# A nanobody against a helical face of FAM136A

A single tyrosine stood among the many glutamines of a mostly helical site on protein FAM136A from *Nannochloropsis gaditana*. Leucines and valines offered nonpolar surface, and a few charged side chains lay among the amides.

Target sequence: MTDPQARLQAAVTTCMDKLDRAYIRKLSKNAYSCMAACHDHSSYTSQDVQQCVGACSTGLQEINALISNELQYFQNRLQRCQQSCEDEVRDTQAKAGGGKPDPSQQAKLQGIYDKCVGKCVDTHLPLVNAMEAKLAGECKKRL

Starting nanobody: QVQLQESGGGLVQAGGSLRLSCAASGNTSSIFRMGWYRQAPGKEREFVAAIWVLGLTKYADSVKGRFTISRDNAKNTVYLQMNSLKPEDTAVYYCASGAGLYWGQGTQVTVSS

In silico complex, binder last:
């Protein structure tokens, strides 16, 4: 089976690249063009230019914040799942009497941990699709 | 089946900086969180910092703002940049992963006053 760490990284990277190609580059280009135009008004004060520039970038700033929030939410969920895997190993170790495991016991504990983490990835990978759909919708609102 | 190797420790004056490295080798496919712990003489081992595969970090309060953890997933290597070092940071620093199943041998950091 494929590497759970690699599968997770690939899914998130693909999601971000799809959002970038479909929406973020367009939003960025529009924002930068708008900001450039703010500098063409000879009658603007420095404060007027700054306010103009800020208005051009509001949508892009909102999208960047939403992306950060969704990634943090996803990472926190996955971290809690991994922490449960650590608890399972600890519980198994306690049932065997505790103490430092010998090589055979450590291999068994590693197997329990690896299987548990693999399940965490399997159950959380579909959430990447939901995150992509949500963020795509938010990007479309601002185009 | 995972080996962790620390490097970068040494002697430094207070206020100085060091960068620790921890390279993971072997079957690293399930290593999602790597971290640093430290143990001073006569004290219990304490948490310093951890980093997740997607970049989430956590720090002990005693090192926030001074230490930065980072990760190179392609190299399976974690770094601890330690700035504004204090004599209280003197300890053996250990790299760890998983549920404490893998520990490095430790690297000594000594901060002179």
């Amino acid at each position: 089976m494929t590497d759970p760490q690699a599968r997770l990284q690939a899914a998130v990277t693909t999601c971000m690249d799809k959002l970038d190609r479909a929406y973020i580059r367009k939003l960025s280009k529009n924002a930068y063009s708008c900001m450039a135009a703010c500098h063409d008004h000879s009658s603007y004060t420095s404060q007027d230019v700054q306010q103009c520039v800020g208005a051009c970038s509001t949508g892009l700033q909102e999208i960047n914040a939403l992306i950060s929030n969704e990634l943090q939410y996803f990472q926190n969920r996955l971290q809690r799942c991994q922490q449960s895997c650590e608890d399972e190993v600890r519980d198994t170790q306690a049932k065997a009497g505790g103490g430092k495991p010998d090589p055979s016991q450590q291999a068994k504990l590693q197997g329990i941990y690896d299987k548990c983490v693999g399940k965490c990835v399997d159950t959380h990978l579909p959430l990447v699709n939901a995150m992509e759909a949500k963020l795509a919708g938010e990007c479309k609102k601002r185009l | 089946q995972v080996q962790l190797q620390e490097s970068g420790g040494g002697l430094v004056q207070a206020g100085g900086s060091l960068r620790l490295s921890c390279a993971a080798s072997g079957n690293t496919s399930s290593i999602f969180r790597m971290g640093w712990y430290r143990q001073a003489p006569g004290k219990e081992r304490e948490f310093v910092a951890a980093i997740w595969v997607l970049g989430l970090t956590k720090y002990a309060d005693s090192v926030k703002g001074r230490f930065t953890i980072s990760r190179d997933n392609a190299k399976n290597t974690v770094y601890l940049q330690m700035n504004s070092l204090k004599p209280e940071d003197t300890a053996v620093y250990y790299c760890a992963s998983g549920a404490g199943l893998y520990w490095g041998q430790g690297t000594q950091v000594t901060v002179s006053s």

All structures and outcomes here were computed, with a prediction standing in for an assay. Residues are numbered sequentially along each chain, not by an antibody scheme. Every substitution was made in the binder, on the best version so far, called the working design.

## Round 1: F32→Y + W52→A + V53→H

F32→Y added a hydroxyl in CDR1, while W52→A + V53→H removed an indole and introduced an imidazole in CDR2. The starting design had no reliable pose, so its contacts were unknown. According to the prediction, the substitutions made the binder worse at holding the target. The variant could not be placed either, leaving no structural explanation.

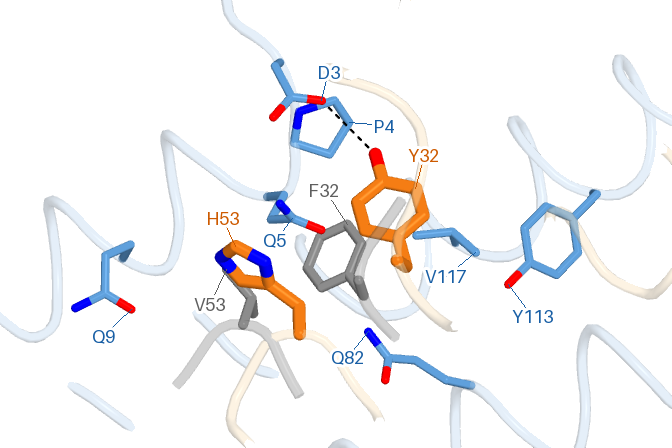
F32→Y and V53→H with target Q5, Q9 and V117, showing old side chains in gray, new ones in orange and target residues in blue. These views use one predicted model apiece and draw its polar contacts as dashes; the discussion ignores those that don't recur across predictions.

## Round 2: F32→H + G98→L

F32→H put a more polar ring in CDR1, and G98→L gave a CDR3 glycine a bulky side chain. Neither original residue had known partners. The pair probably left the binder holding the target less tightly, as modelled. The pose remained uncertain, and the cause with it.

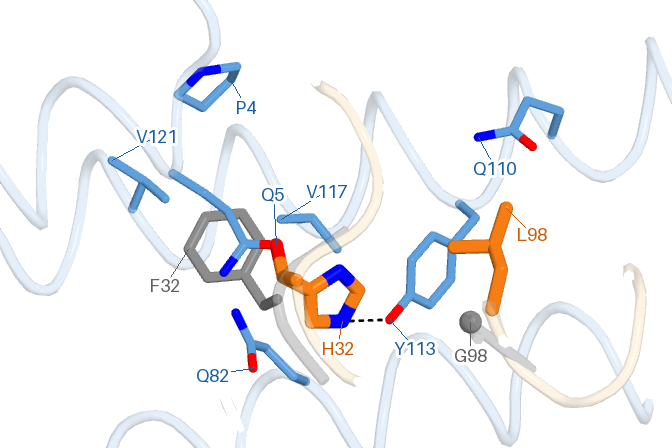
F32→H and G98→L with target Q110, Y113 and V117.

## Round 3: I31→R + F32→H

I31→R + F32→H made neighboring hydrophobic CDR1 residues, both without assignable contacts, charged and polar respectively. Benchmarked against the working design, the variant ranked lower for predicted binding. No dependable pose emerged to explain this, and the starting sequence was retained.

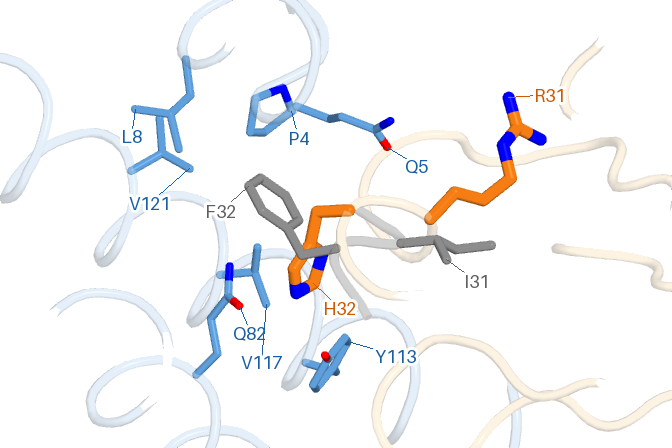
I31→R and F32→H with target Q5, L8 and V121.

## Round 4: M34→I + L56→N

M34→I introduced a branched side chain in CDR1, and L56→N exchanged hydrocarbon for an amide in CDR2. The old contacts were again unknown. The prediction classified the pair as strongly affinity-enhancing, and it entered the working design.

The binder now had a credible pose. Its N56 lay against target Q75 and hydrogen-bonded to target Q79, while its I34 made no lasting contact. An amide can both donate and accept hydrogen bonds, so it plausibly suited these glutamines better than leucine did, although neither substitution was tested alone.

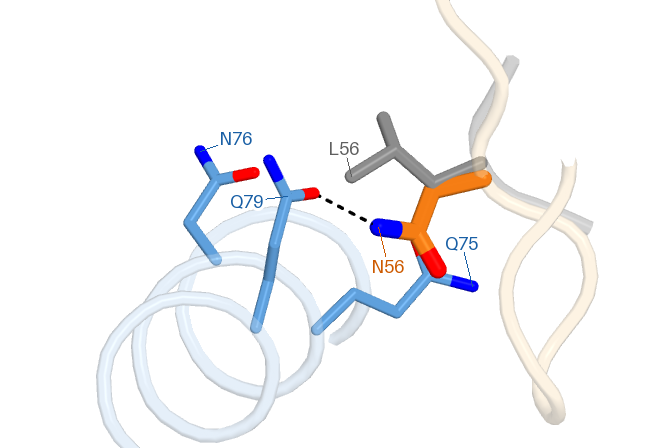
L56→N with target Q75, N76 and Q79.

## Round 5: S29→A + F32→L + A99→L

S29→A removed a hydroxyl beside target D3, F32→L replaced a ring resting on target P4, Q5, V117 and V121, and A99→L enlarged a CDR3 residue touching target V89. In this model, the combination appeared to leave the binder far worse at binding. It could no longer be positioned reliably. Leucine may have covered the ring's patch poorly, or crowded the space that alanine had fitted.

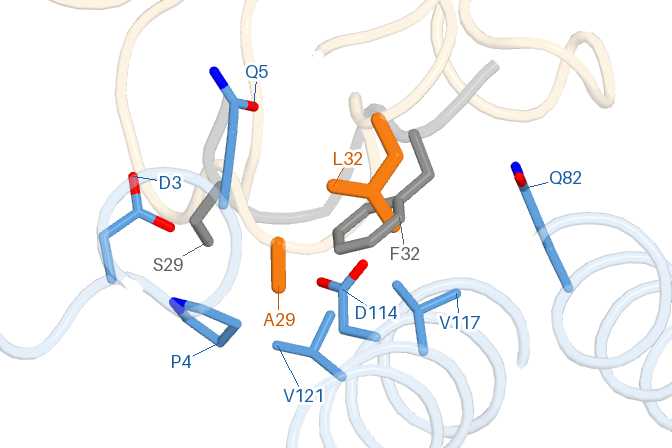
F32→L and S29→A with target D3, P4, V117 and V121.

## Round 6: R33→Y + V53→A

R33→Y removed a CDR1 salt bridge to target E86. V53→A shortened a residue that touched target Q5 and Q9 and made a backbone hydrogen bond to the latter. Computationally, the variant bound very unfavorably compared with the working design. No trustworthy pose remained. Losing the charge pair was a plausible cause, though reduced CDR2 packing could have contributed.

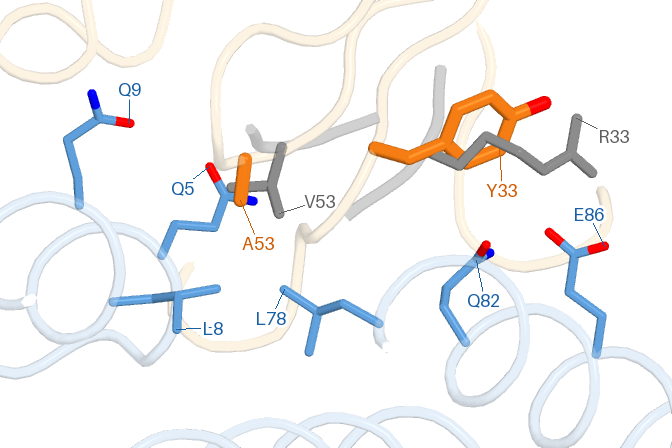
R33→Y and V53→A with target Q5, Q9 and E86.

## Round 7: N56→A + L101→Q

N56→A removed the amide that met target Q75 and Q79. L101→Q replaced a CDR3 leucine nestled against target V89, L109 and Q110. According to the prediction, the pair made the binder much worse at holding the target.

Only backbone hydrogen bonds remained at these positions, from A56 to target Q75 and from Q101 to target Q106. Binder L54 also lost contact with target L78. Both substitutions probably spoiled a chemical match, one amide against amide and the other largely nonpolar.

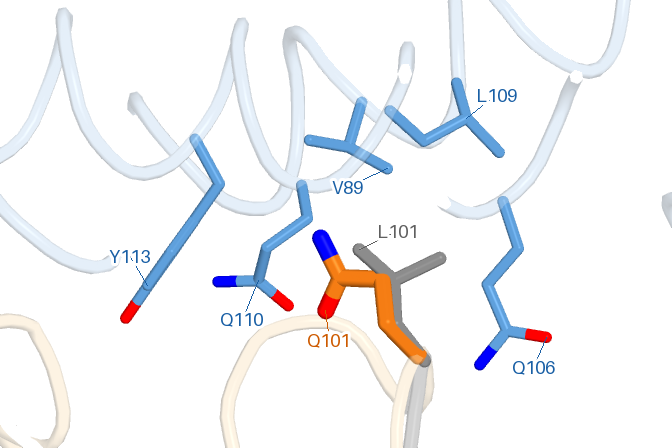
L101→Q with target V89, Q106, L109 and Q110.

## Round 8: S29→E + Y102→F

S29→E put an acid where serine touched target D3. Y102→F removed the hydroxyl from a CDR3 tyrosine that lay on target Q106 and Q110 and hydrogen-bonded to the latter. The pair probably left the binder attached less tightly, by the computed comparison.

F102 kept the packing without the hydrogen bond, E29 touched target D3 and P4, and binder F32 lost target Q5. Repulsion between the acids or the missing bond could have accounted for the decline.

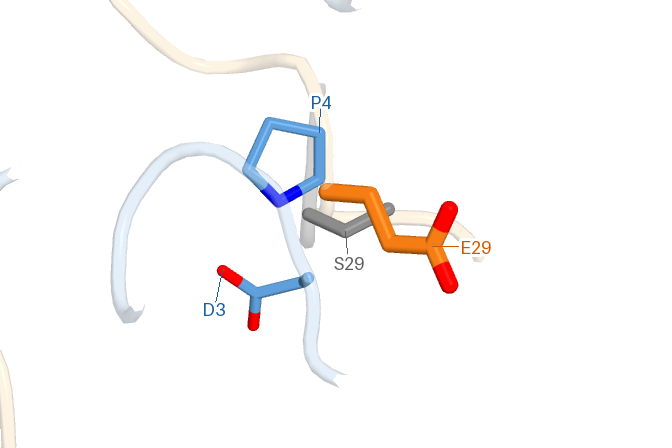
S29→E with target D3 and P4.

## Round 9: R33→G + V53→I + Y102→H

R33→G deleted the side chain paired with target E86, V53→I added bulk beside target Q5 and Q9, and Y102→H changed the ring on target Q106 and Q110. Set against the working design, the variant ranked far lower for predicted binding. Its placement became uncertain. As in round 6, suspicion fell on the lost salt bridge, but both rounds also altered binder V53.

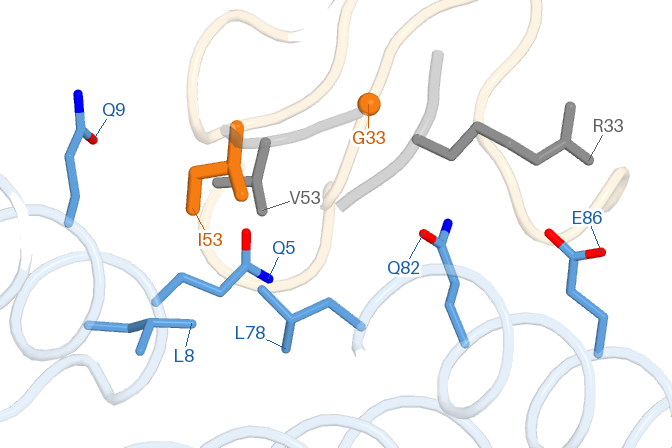
R33→G and V53→I with target Q9, Q82 and E86.

## Round 10: S29→T + G100→R

S29→T added a methyl group to the serine beside target D3, and G100→R replaced a CDR3 glycine that had no stable partner. The pair was classed as affinity-enhancing in the prediction and was carried forward.

T29 now lay against target D114 and V117. R100 formed a salt bridge with target E86, although it also approached the positive charge of target R90. The new attraction, the shifted CDR1 packing or both presumably outweighed that repulsion.

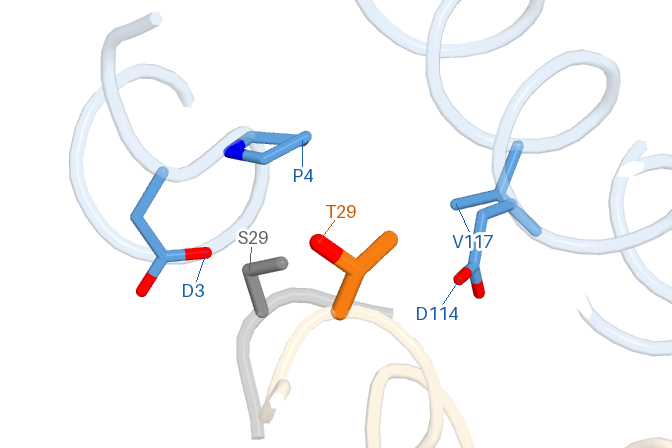
S29→T with target D3, D114 and V117.

## Round 11: T28→K + T29→N + I34→M

T28→K lengthened a residue that only grazed target D3 and Q5, T29→N replaced the threonine on target D114 and V117, and I34→M restored methionine at a position without steady contacts. In this model, the set appeared to leave the binder better at binding, and it became the working design.

K28 lay against target D3 and made a backbone hydrogen bond to target Q5. N29 kept threonine's packing partners while hydrogen-bonding to target Q5 and the backbone of target D114. Binder V2 gained contact with target Q110, and binder N27 traded its hydrogen bond to target D114 for packing. The richer polar network probably helped, and isoleucine at binder position 34 seemed dispensable.

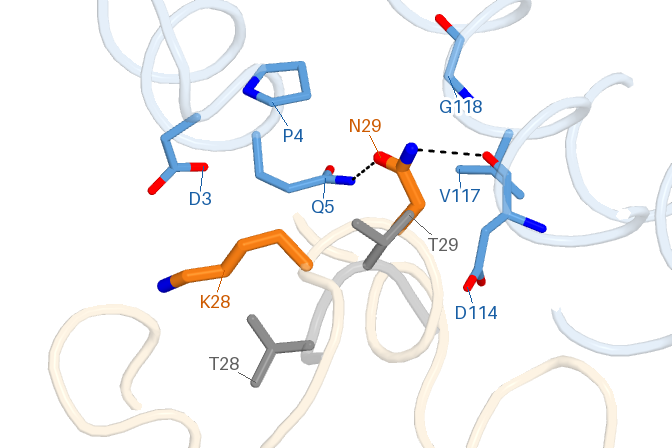
T28→K and T29→N with target D3, Q5, D114 and V117.

## Round 12: N56→P + L101→V

N56→P replaced the amide bonded to target Q79, and L101→V shortened the leucine on target V89, L109 and Q110. Computationally, this binder compared very unfavorably with the working design.

P56 still touched target Q75 but lacked the hydrogen bond. V101 reached only target Q106 and L109, without leucine's backbone bond to the former. Binder I31 gained contact with target Q5. Alongside round 7, this suggested a need for the amide, leucine's nonpolar reach or both.

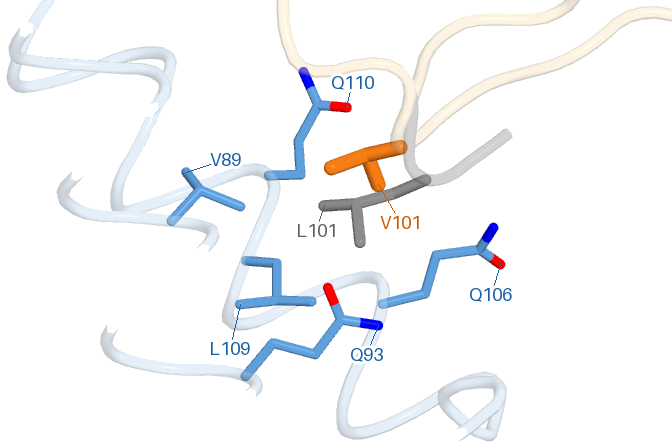
L101→V with target V89, Q106, L109 and Q110.

## Round 13: K28→S + R100→N

K28→S + R100→N removed positive charges beside target D3 and E86, respectively. According to the prediction, this made the binder worse at holding the target.

Neither new residue kept a steady contact, and binder S30 lost its hydrogen bond to target Q110. Added packing by binder R33 and A99 around target E86 apparently did not compensate. Long cationic side chains seemed better suited to these acids than short neutral ones.

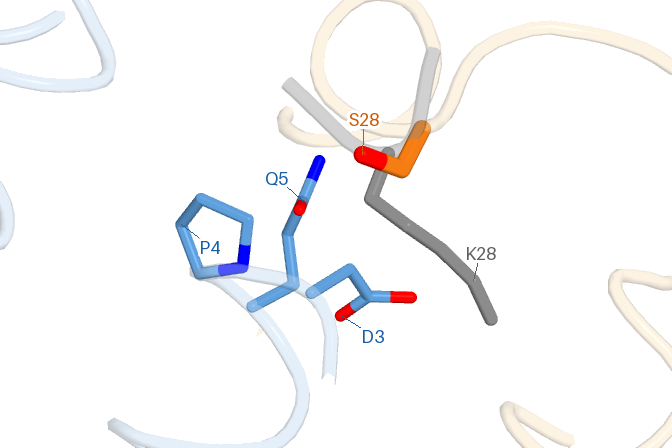
K28→S with target D3, P4 and Q5.

## Round 14: N29→E + A99→Y + Y102→F

N29→E replaced the amide linking target Q5 and D114, A99→Y enlarged the alanine against target Y113, and Y102→F trimmed the tyrosine on target Q106 and Q110. As modelled, the set probably left the binder holding far less tightly. No reliable pose was found. Glutamate could not donate asparagine's hydrogen bonds and may have been repelled by target D114, while the new tyrosine may have been too large.

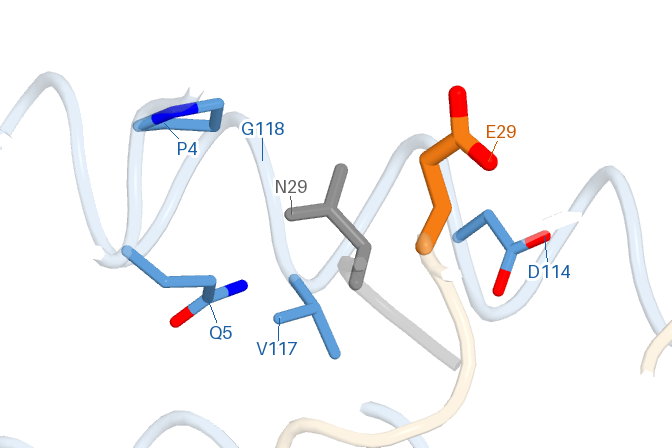
N29→E, laid onto the working design's pose, with target Q5, D114 and V117.

## Round 15: K28→F + N29→H

K28→F + N29→H substituted rings for the lysine on target D3 and the asparagine bonded to target Q5 and D114. Benchmarked against the working design, the variant ranked lower for predicted binding.

F28 touched only target Q5 and H29 only target D114. Both positions lost their hydrogen bonds, although binder N27 regained one to target D114. The rings probably fitted this polar patch less well.

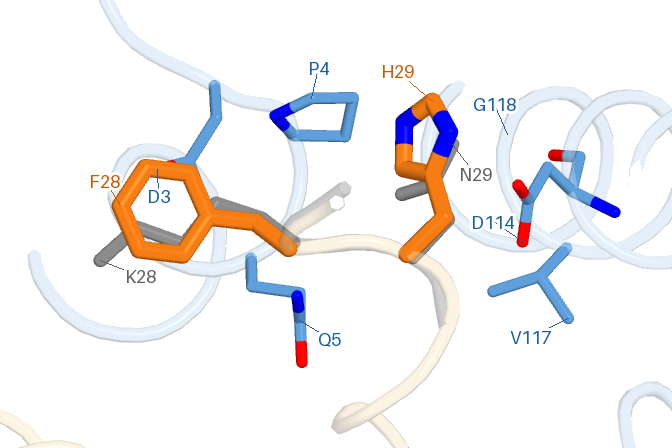
K28→F and N29→H with target D3, Q5 and D114.

## Round 16: N29→S + R100→P

N29→S shortened the residue spanning target Q5, D114 and V117, and R100→P removed a salt bridge to target E86. The computed classification was strongly affinity-reducing.

S29 merely touched target D114, P100 had no lasting partner, and binder S30 lost its backbone hydrogen bond to target D114. Polar links were thus lost from both loops, a likely cause, and proline may also have constrained CDR3 unhelpfully.

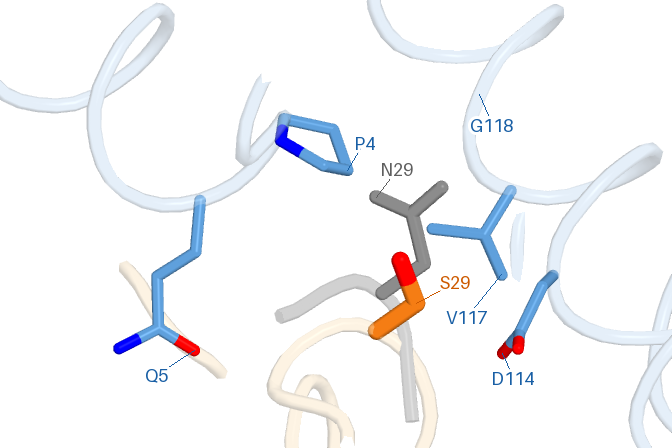
N29→S with target Q5, D114 and V117.

## Round 17: R33→W + Y102→F

R33→W replaced the arginine that lay along target Q82 and paired with target E86, while Y102→F altered the ring on target Q106 and Q110. In this model, the pair appeared to leave the binder far worse at binding. It had no dependable pose. Y102→F had been compatible with a defined pose in round 8, so exchanging the charge for a bulky indole seemed the likelier cause.

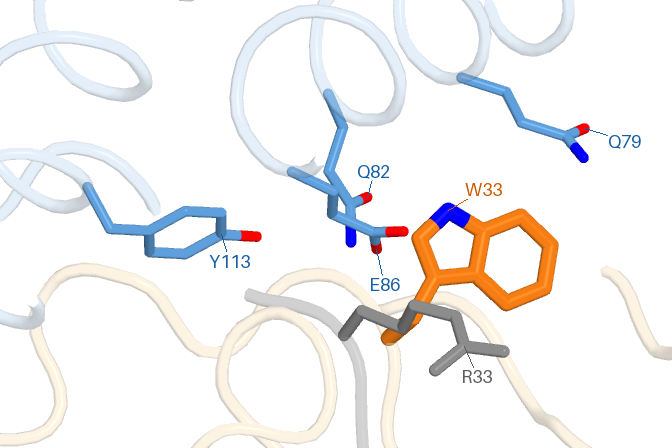
R33→W with target Q79, Q82, E86 and Y113.

## What the target wanted from a binder

The best design came from round 11. It differed from the start by T28→K + S29→N + L56→N + G100→R, ranked far higher for predicted binding and had a confidently modelled interface.

Final sequence: QVQLQESGGGLVQAGGSLRLSCAASGNKNSIFRMGWYRQAPGKEREFVAAIWVLGNTKYADSVKGRFTISRDNAKNTVYLQMNSLKPEDTAVYYCASGARLYWGQGTQVTVSS

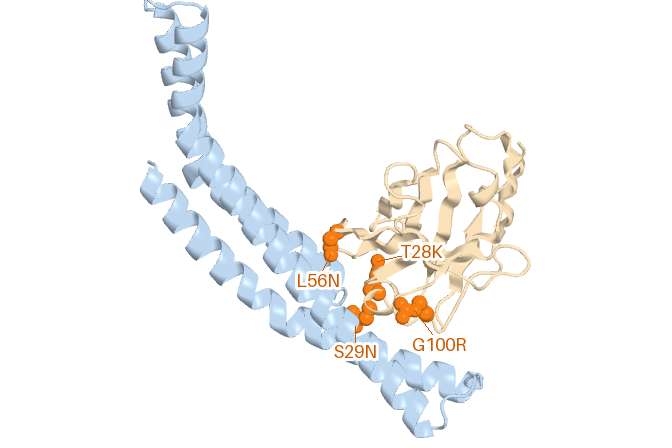
The final complex, with the target in pale blue, the binder in pale orange and side chains that differ from the start as orange spheres.

The predictions favored long, positive side chains facing the target's acids, with binder R33 and R100 at target E86 and binder K28 beside target D3. They also favored compact hydrogen-bonding residues: binder N29 between target Q5 and D114, and binder N56 at target Q79.

Nonpolar packing accompanied these links. Binder F32 covered target L78, V117 and V121, binder L54 met target L8, F74 and L78, and binder L101 reached target V89 and L109. The rings of binder W52 and Y102 rested on glutamines, and the small binder A99 sat against the site's lone tyrosine, Y113.

The predictions disfavored binders with an acid at position 29, bulk at 99, a shorter or polar residue at 101, or a replacement for F32, R33, V53, N56 or Y102. Because substitutions always came in groups, each of these preferences remained an inference about its position.